# Engineering a minibinder against a DUF2283 protein

The target is a DUF2283 domain-containing protein from Bacteroidota.

Target sequence: MQKQEFYIEQIIALVREQEPERLDVIEKLEKSEKKKWIRQPYIYFVEAENPNQEDSEWQFDENIVLECETEGTIVLDILKDGRIGGIEFVSLL

Starting binder sequence: SIPTKSERIQRLKDYSMAYMEFLLNSNGINFSDYKGGMEEVFRFAFANPKASYKELKALTDEKLSGLSESHREEFFFFAYKVLRAQ

Computed backbone of the complex, before any changes:
């Protein structure tokens, strides 16, 4: 059976490995109240009405693309104010 | 070894293309008719990493004009993620 839960520590490990200079992102992930979740294509960390709209305050300023051997491509969405907006598990779409 | 940032971004693009192929074919739409336009959008994104949301959206709408708005949006947000990941 595939594991049904994913843990924030797995994301932190990928960032340390693949984007080690992003200590700002690692710190935010470590302080997150969301520590685990059921495997799903999108995990939202902040409420955002229409986050992908052109002028949204919550529109992603940056995307960090990570590669996980077991989960494939994962995308961290960084908001314009620097917060982690969400995590996308591209293979689960 | 650990994939480079460029390799990880390329993998996202490759997944995006595979996903669009599945999505379009599953809806009775011939992916091969739109593949070229999608490649042009990605080529623009790689060549113009500081392009704006509006510039990428306009190119997407031009190159994929035969697709529904919904399918163009699905593709656009993959292309935008690739753009912003650089």
């Amino acid at each position: 059976m595939q594991k049904q839960e994913f843990y924030i520590e797995q994301i932190i490990a990928l960032v340390r490995e693949q984007e080690p200079e992003r200590l700002d992102v690692i710190e935010k992930l470590e302080k997150s109240e969301k520590k685990k979740w059921i495997r799903q294509p999108y995990i939202y960390f902040v409420e955002a009405e229409n986050p992908n709209q052109e002028d949204s305050e919550w529109q992603f300023d940056e995307n960090i693309v990570l590669e996980c051997e077991t989960e494939g491509t994962i995308v961290l969405d960084i908001l314009k104010d620097g917060r982690i907006g969400g995590i996308e598990f591209v293979s689960l779409l | 070894s650990i994939p480079t940032k460029s390799e990880r971004i390329q993998r996202l693009k490759d997944y995006s293309m595979a996903y669009m192929e599945f999505l379009l074919n599953s809806n009775g739409i011939n992916f091969s008719d739109y593949k070229g336009g999608m490649e042009e959008v990605f080529r623009f994104a790689f060549a113009n990493p500081k392009a704006s949301y509006k510039e990428l959206k306009a190119l997407t709408d031009e190159k994929l004009s035969g697709l529904s708005e919904s399918h163009r949006e699905e593709f656009f947000f993959f292309a935008y993620k690739v753009l912003r990941a650089q």

All structures and binding outcomes described here are computed predictions, not measurements.

## Step 1: I2H

Following I2H, the complex shows impaired predicted binding. Ile2, in the binder's opening loop, rests against target Glu17, and histidine does too. The contacts alone do not explain the loss. The starting design remains the incumbent, the best so far.

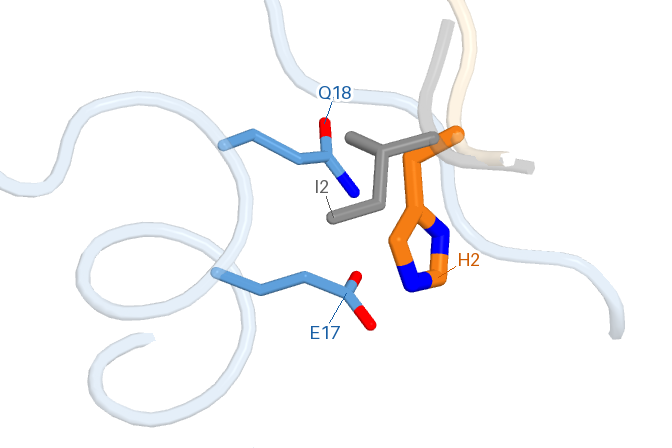
I2H beside target Glu17 and Gln18, with the old side chain gray, the new one orange and target residues blue. In every panel, a dashed line is a polar contact in that particular model; the text goes by what most predictions agree on, which may be fewer bonds.

## Step 2: A85N

Adding A85N should make binding much weaker. Ala85, on binder helix 4, sits against Asn63 in a target strand, whereas the variant cannot be placed reliably on the target. There is probably room here only for a very small side chain. Alanine stays.

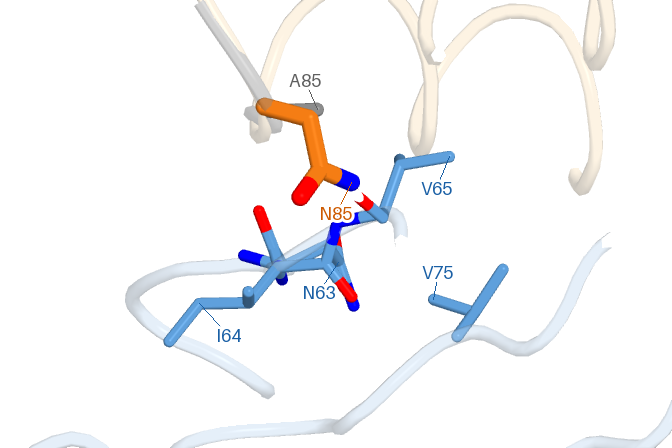
A85N laid onto the earlier pose, near target Asn63, Val65 and Val75.

## Step 3: Y15L

Relative to the incumbent, Y15L improves predicted binding. On binder helix 1, Tyr15 touches target Val90 and Ser91 and hydrogen-bonds to the Val90 backbone. Leucine gives up that bond and lies against target Thr73 and Val90. A side chain smaller than the aromatic ring seems to fit this surface better. The change is carried forward.

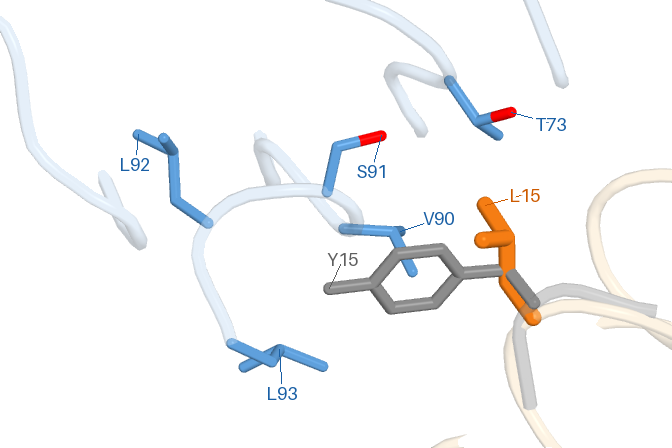
Y15L with target Thr73, Val90 and Ser91.

## Step 4: R8E

For binding to the target, R8E is predicted to be very harmful. Arg8, on binder helix 1, forms a salt bridge with target Glu19, hydrogen-bonds to the backbones of Gln18 and Val65, and lies along Leu66 and Glu67. The variant has no dependable pose and is dropped. Glutamate cannot donate those bonds, and its charge probably repels the nearby acids.

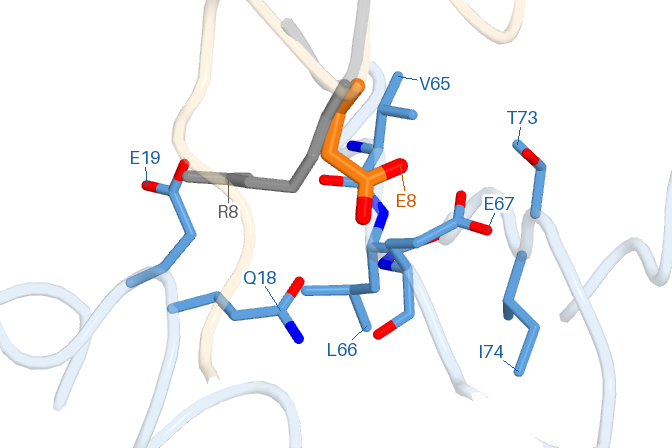
R8E laid onto the earlier pose, near target Gln18, Glu19, Val65 and Glu67.

## Step 5: K81Y

Introducing K81Y leaves predicted affinity about the same. Lys81, on binder helix 4, touches target Asn63 and pairs with Glu88. Tyrosine swaps the salt bridge for a hydrogen bond and also reaches target Phe60 and Val75. Binder Leu12, Leu15 and Tyr53 each lose a contact, which may offset the gain. The incumbent stands.

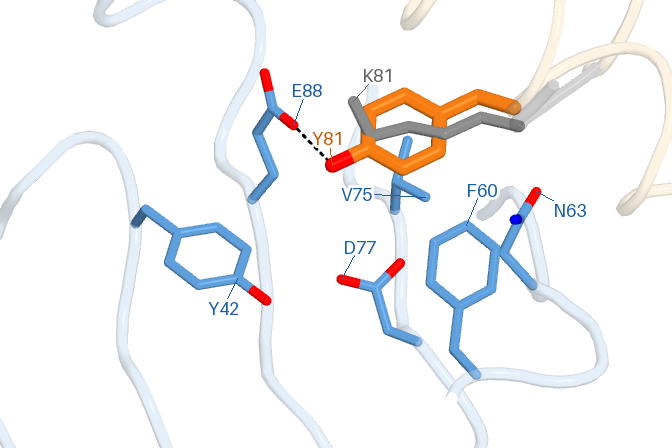
K81Y among target Phe60, Asn63, Val75 and Glu88.

## Step 6: R84L

R84L barely moves predicted binding. Arg84, on binder helix 4, engages target Asp61 through a salt bridge and a hydrogen bond to its backbone. Leucine loses both but meets target Phe60, Glu62 and Asn63, while the main-chain bond to Asn63 survives. Packing apparently compensates for the polar contacts. Arginine is retained.

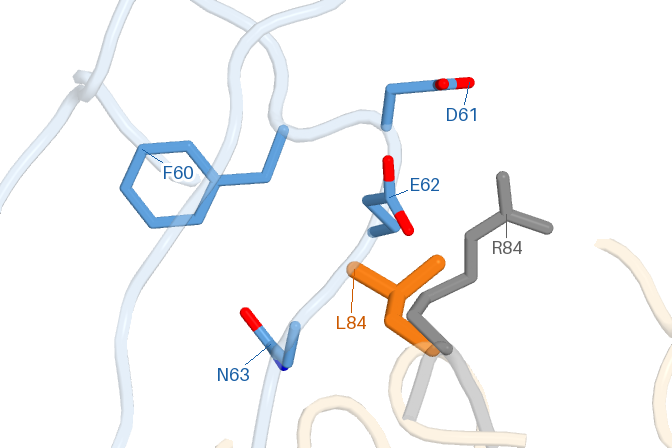
R84L beside target Phe60, Asp61, Glu62 and Asn63.

## Step 7: A85L

Following A85L, the modelled complex shows severely impaired binding. The fit of binder Ala85 against target Asn63 again gives way to an uncertain pose. A polar and a nonpolar replacement both fail, which points to size as the problem. The change is discarded.

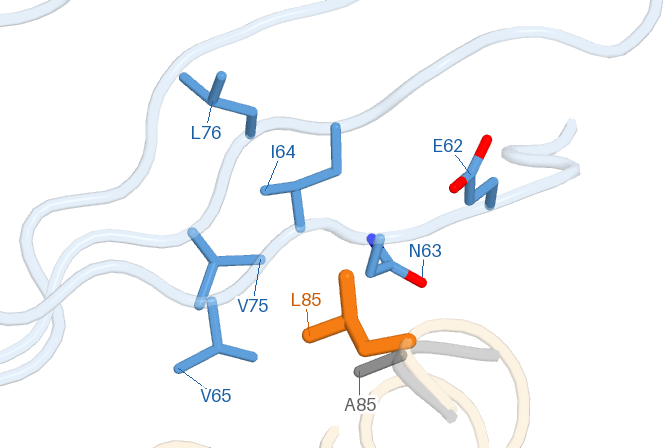
A85L laid onto the earlier pose, near target Asn63, Val65 and Val75.

## Step 8: R8L

Adding R8L is expected to make binding far weaker. Leucine cannot reproduce binder Arg8's bonds to target Gln18, Glu19 and Val65, and no reliable pose emerges. Since leucine is neutral, losing arginine's interactions seems damaging even without charge repulsion. Arginine stays.

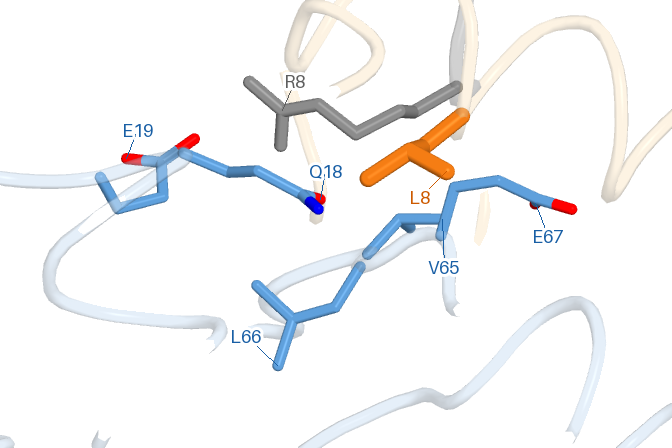
R8L laid onto the earlier pose, near target Gln18, Glu19 and Val65.

## Step 9: Y53R

Relative to the incumbent, Y53R does essentially nothing to predicted binding. On binder helix 3, both side chains hydrogen-bond to the backbone of target Asn52, while packing shifts from Glu54 to Gln59. This polar patch appears to accept either donor. The change is not kept.

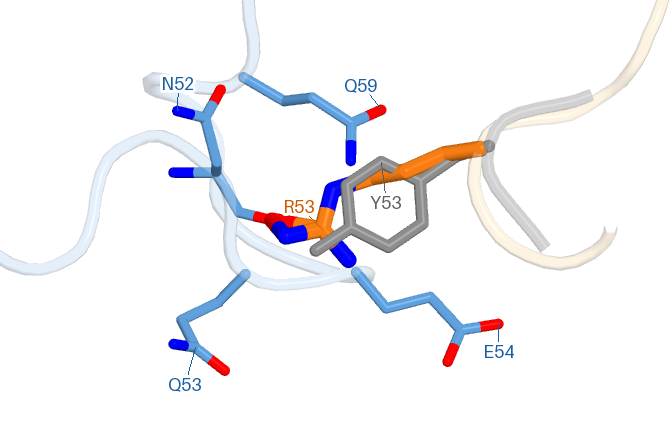
Y53R with target Asn52, Glu54 and Gln59.

## Step 10: L15T

For predicted binding, L15T is inconsequential. Threonine keeps the contact with target Val90 but not Thr73, and binder Leu12 loses touch with Val90. This suggests that the gain in step 3 owes more to removing tyrosine than to reaching Thr73. Leucine remains.

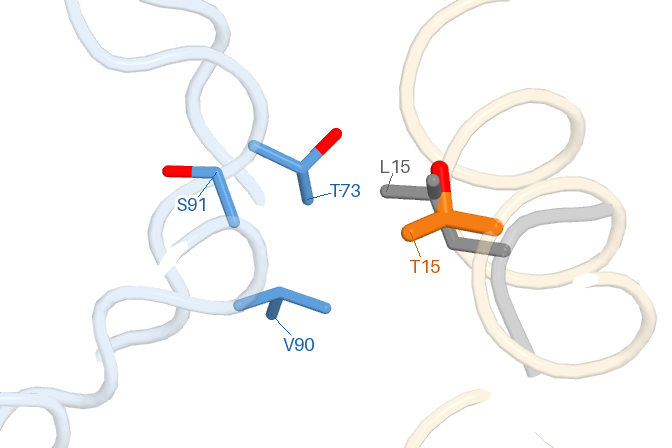
L15T beside target Thr73, Val90 and Ser91.

## Step 11: F22R

Introducing F22R increases predicted affinity. Phe22, on binder helix 1, has no lasting contact with the target, whereas arginine hydrogen-bonds to the backbone of target Leu93. That residue ends the target chain as given, so a long, positive donor may suit its terminal oxygens. This variant becomes the incumbent.

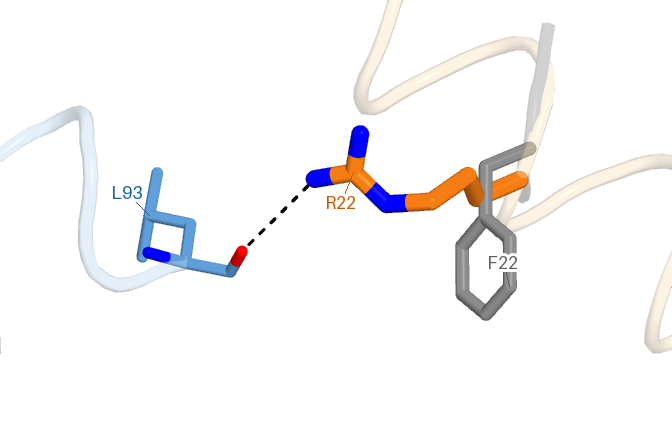
F22R next to target Leu93.

## Step 12: Y53R

Y53R, now alongside binder Arg22, pushes predicted binding neither up nor down. Here the binder's tyrosine touches target Gln53 and Glu54 and bonds to the Glu54 backbone; arginine bonds to the Asn52 backbone instead. The exchange again looks even, and tyrosine stays.

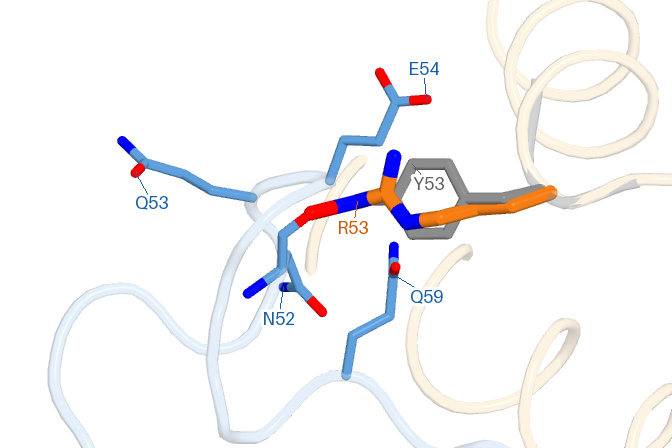
Y53R with target Asn52, Gln53 and Glu54.

## Step 13: I9G

Following I9G, the complex shows greatly impaired predicted binding. Binder Ile9 only grazes target Val65, as does glycine, so direct contact explains little. However, neighbouring Arg8 loses its bond to the backbone of target Gln18. Flexible glycine may destabilize helix 1 just where it positions that arginine. The change is rejected.

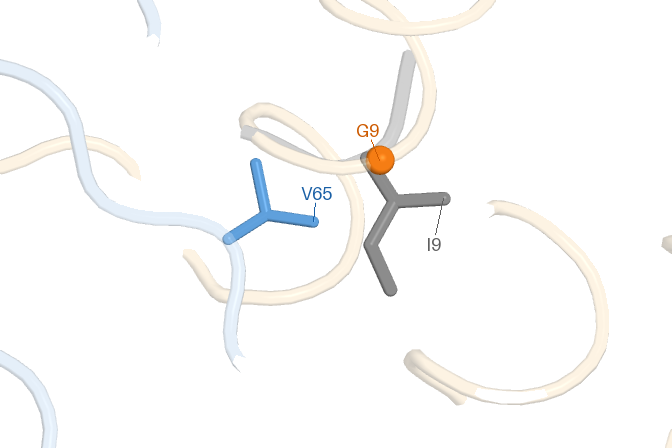
I9G near target Val65.

## Step 14: F77S

Adding F77S should make binding no different. Phe77, on binder helix 4, leans on target Asn52, while serine finds no consistent partner. Binder Tyr53 also leaves target Gln53. These loop contacts seem to contribute little, and the incumbent keeps phenylalanine.

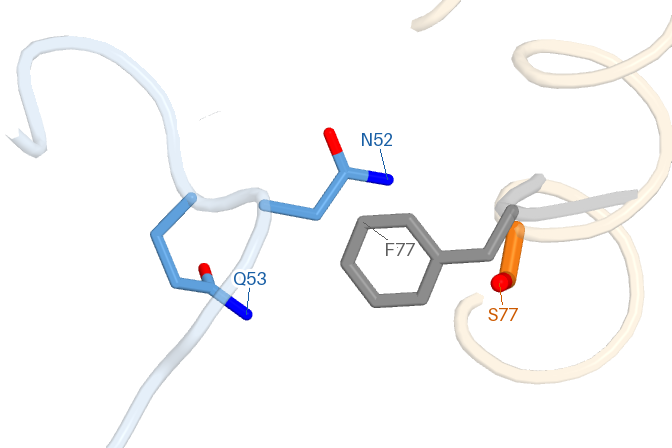
F77S beside target Asn52 and Gln53.

## Step 15: L12W

Relative to the incumbent, L12W reduces predicted binding. Leu12, on binder helix 1, nestles among target Val65, Val75 and Val90. Tryptophan trades Val90 for Thr73, which binder Leu15 no longer touches. Although helix 4 gains contacts, the large ring probably fits this hydrophobic patch poorly. Leucine is retained.

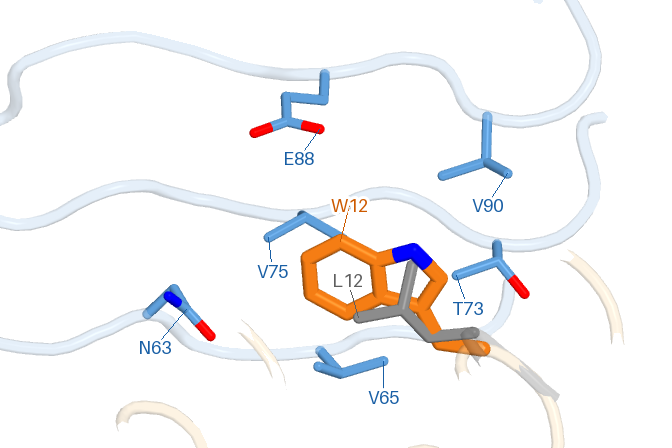
L12W among target Val65, Thr73, Val75 and Val90.

## Step 16: K81I

For binding to the target, K81I is predicted to be beneficial. Isoleucine gives up the salt bridge to target Glu88, keeps Asn63 and adds Phe60 and Val75. Binder Phe77 shifts from target Asn52 to Phe60, and binder Leu12 gains target Thr73. Tyrosine reaches the same three residues in step 5 without benefit, so the advantage may lie in a compact nonpolar shape that spares neighbouring contacts. The change is carried forward.

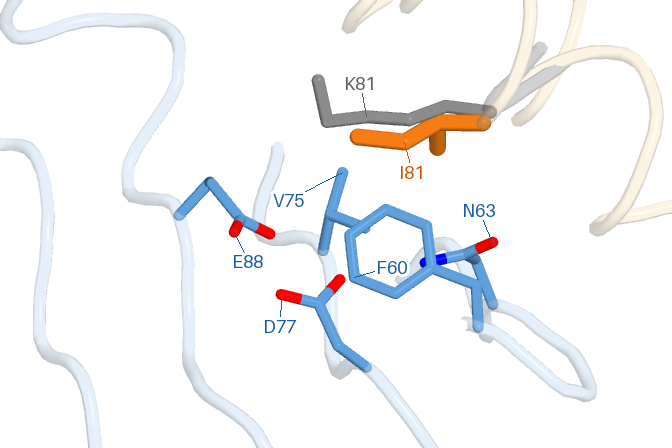
K81I among target Phe60, Asn63, Val75 and Glu88.

## Step 17: Y80R

Introducing Y80R decreases predicted affinity. Tyr80, on binder helix 4, lies against target Asn52 and Phe60; arginine keeps only Phe60. Contacts appear elsewhere, including a salt bridge from binder Lys5 to target Glu19, but binder Ile9, Leu12 and Leu15 each lose some packing. The aromatic ring may help seat the whole binder, and it stays.

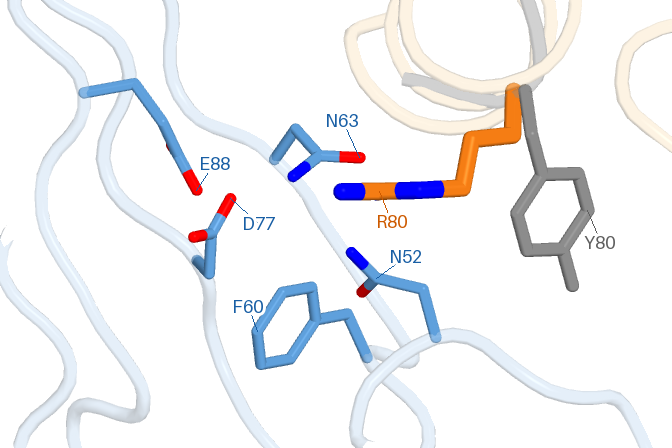
Y80R near target Asn52 and Phe60.

## Step 18: R8H

R8H pushes predicted binding sharply downward. No trustworthy pose replaces the one in which binder Arg8 joins target Gln18, Glu19 and Val65. Histidine can donate hydrogen bonds, but it is short and mostly neutral, and probably cannot span these partners. The incumbent is unchanged.

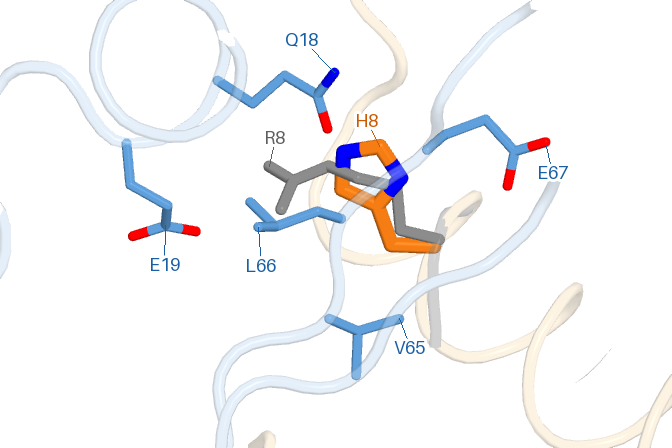
R8H laid onto the earlier pose, near target Gln18, Glu19 and Val65.

## What the target wants from a binder

The best design combines Y15L+F22R+K81I and is predicted to bind far better than the start, with a confidently modelled interface.

Final binder sequence: SIPTKSERIQRLKDLSMAYMERLLNSNGINFSDYKGGMEEVFRFAFANPKASYKELKALTDEKLSGLSESHREEFFFFAYIVLRAQ

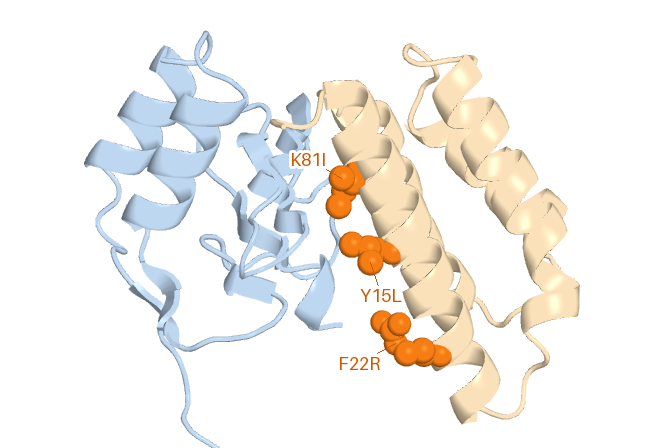
The final complex, with the target pale blue, the binder pale orange and side chains that differ from the start as orange spheres.

On binder helix 1, the predictions favor arginine at position 8, bonded to target Glu19 and the nearby backbone, with isoleucine preferred over glycine beside it. They favor moderately sized side chains, Leu12 and leucine or threonine at 15, over the target's valine-rich patch, and Arg22 reaching the backbone of target Leu93.

On binder helix 4, they favor aromatic Tyr80 and compact, nonpolar Ile81 against target Phe60, with tiny Ala85 against target Asn63. Binder positions 53, 77 and 84 tolerate the alternatives tried.

The largest predicted penalties come from replacing binder Arg8, enlarging Ala85 or placing glycine at 9. Histidine at 2, bulky aromatics at 12 or 15, and arginine at 80 are also best avoided.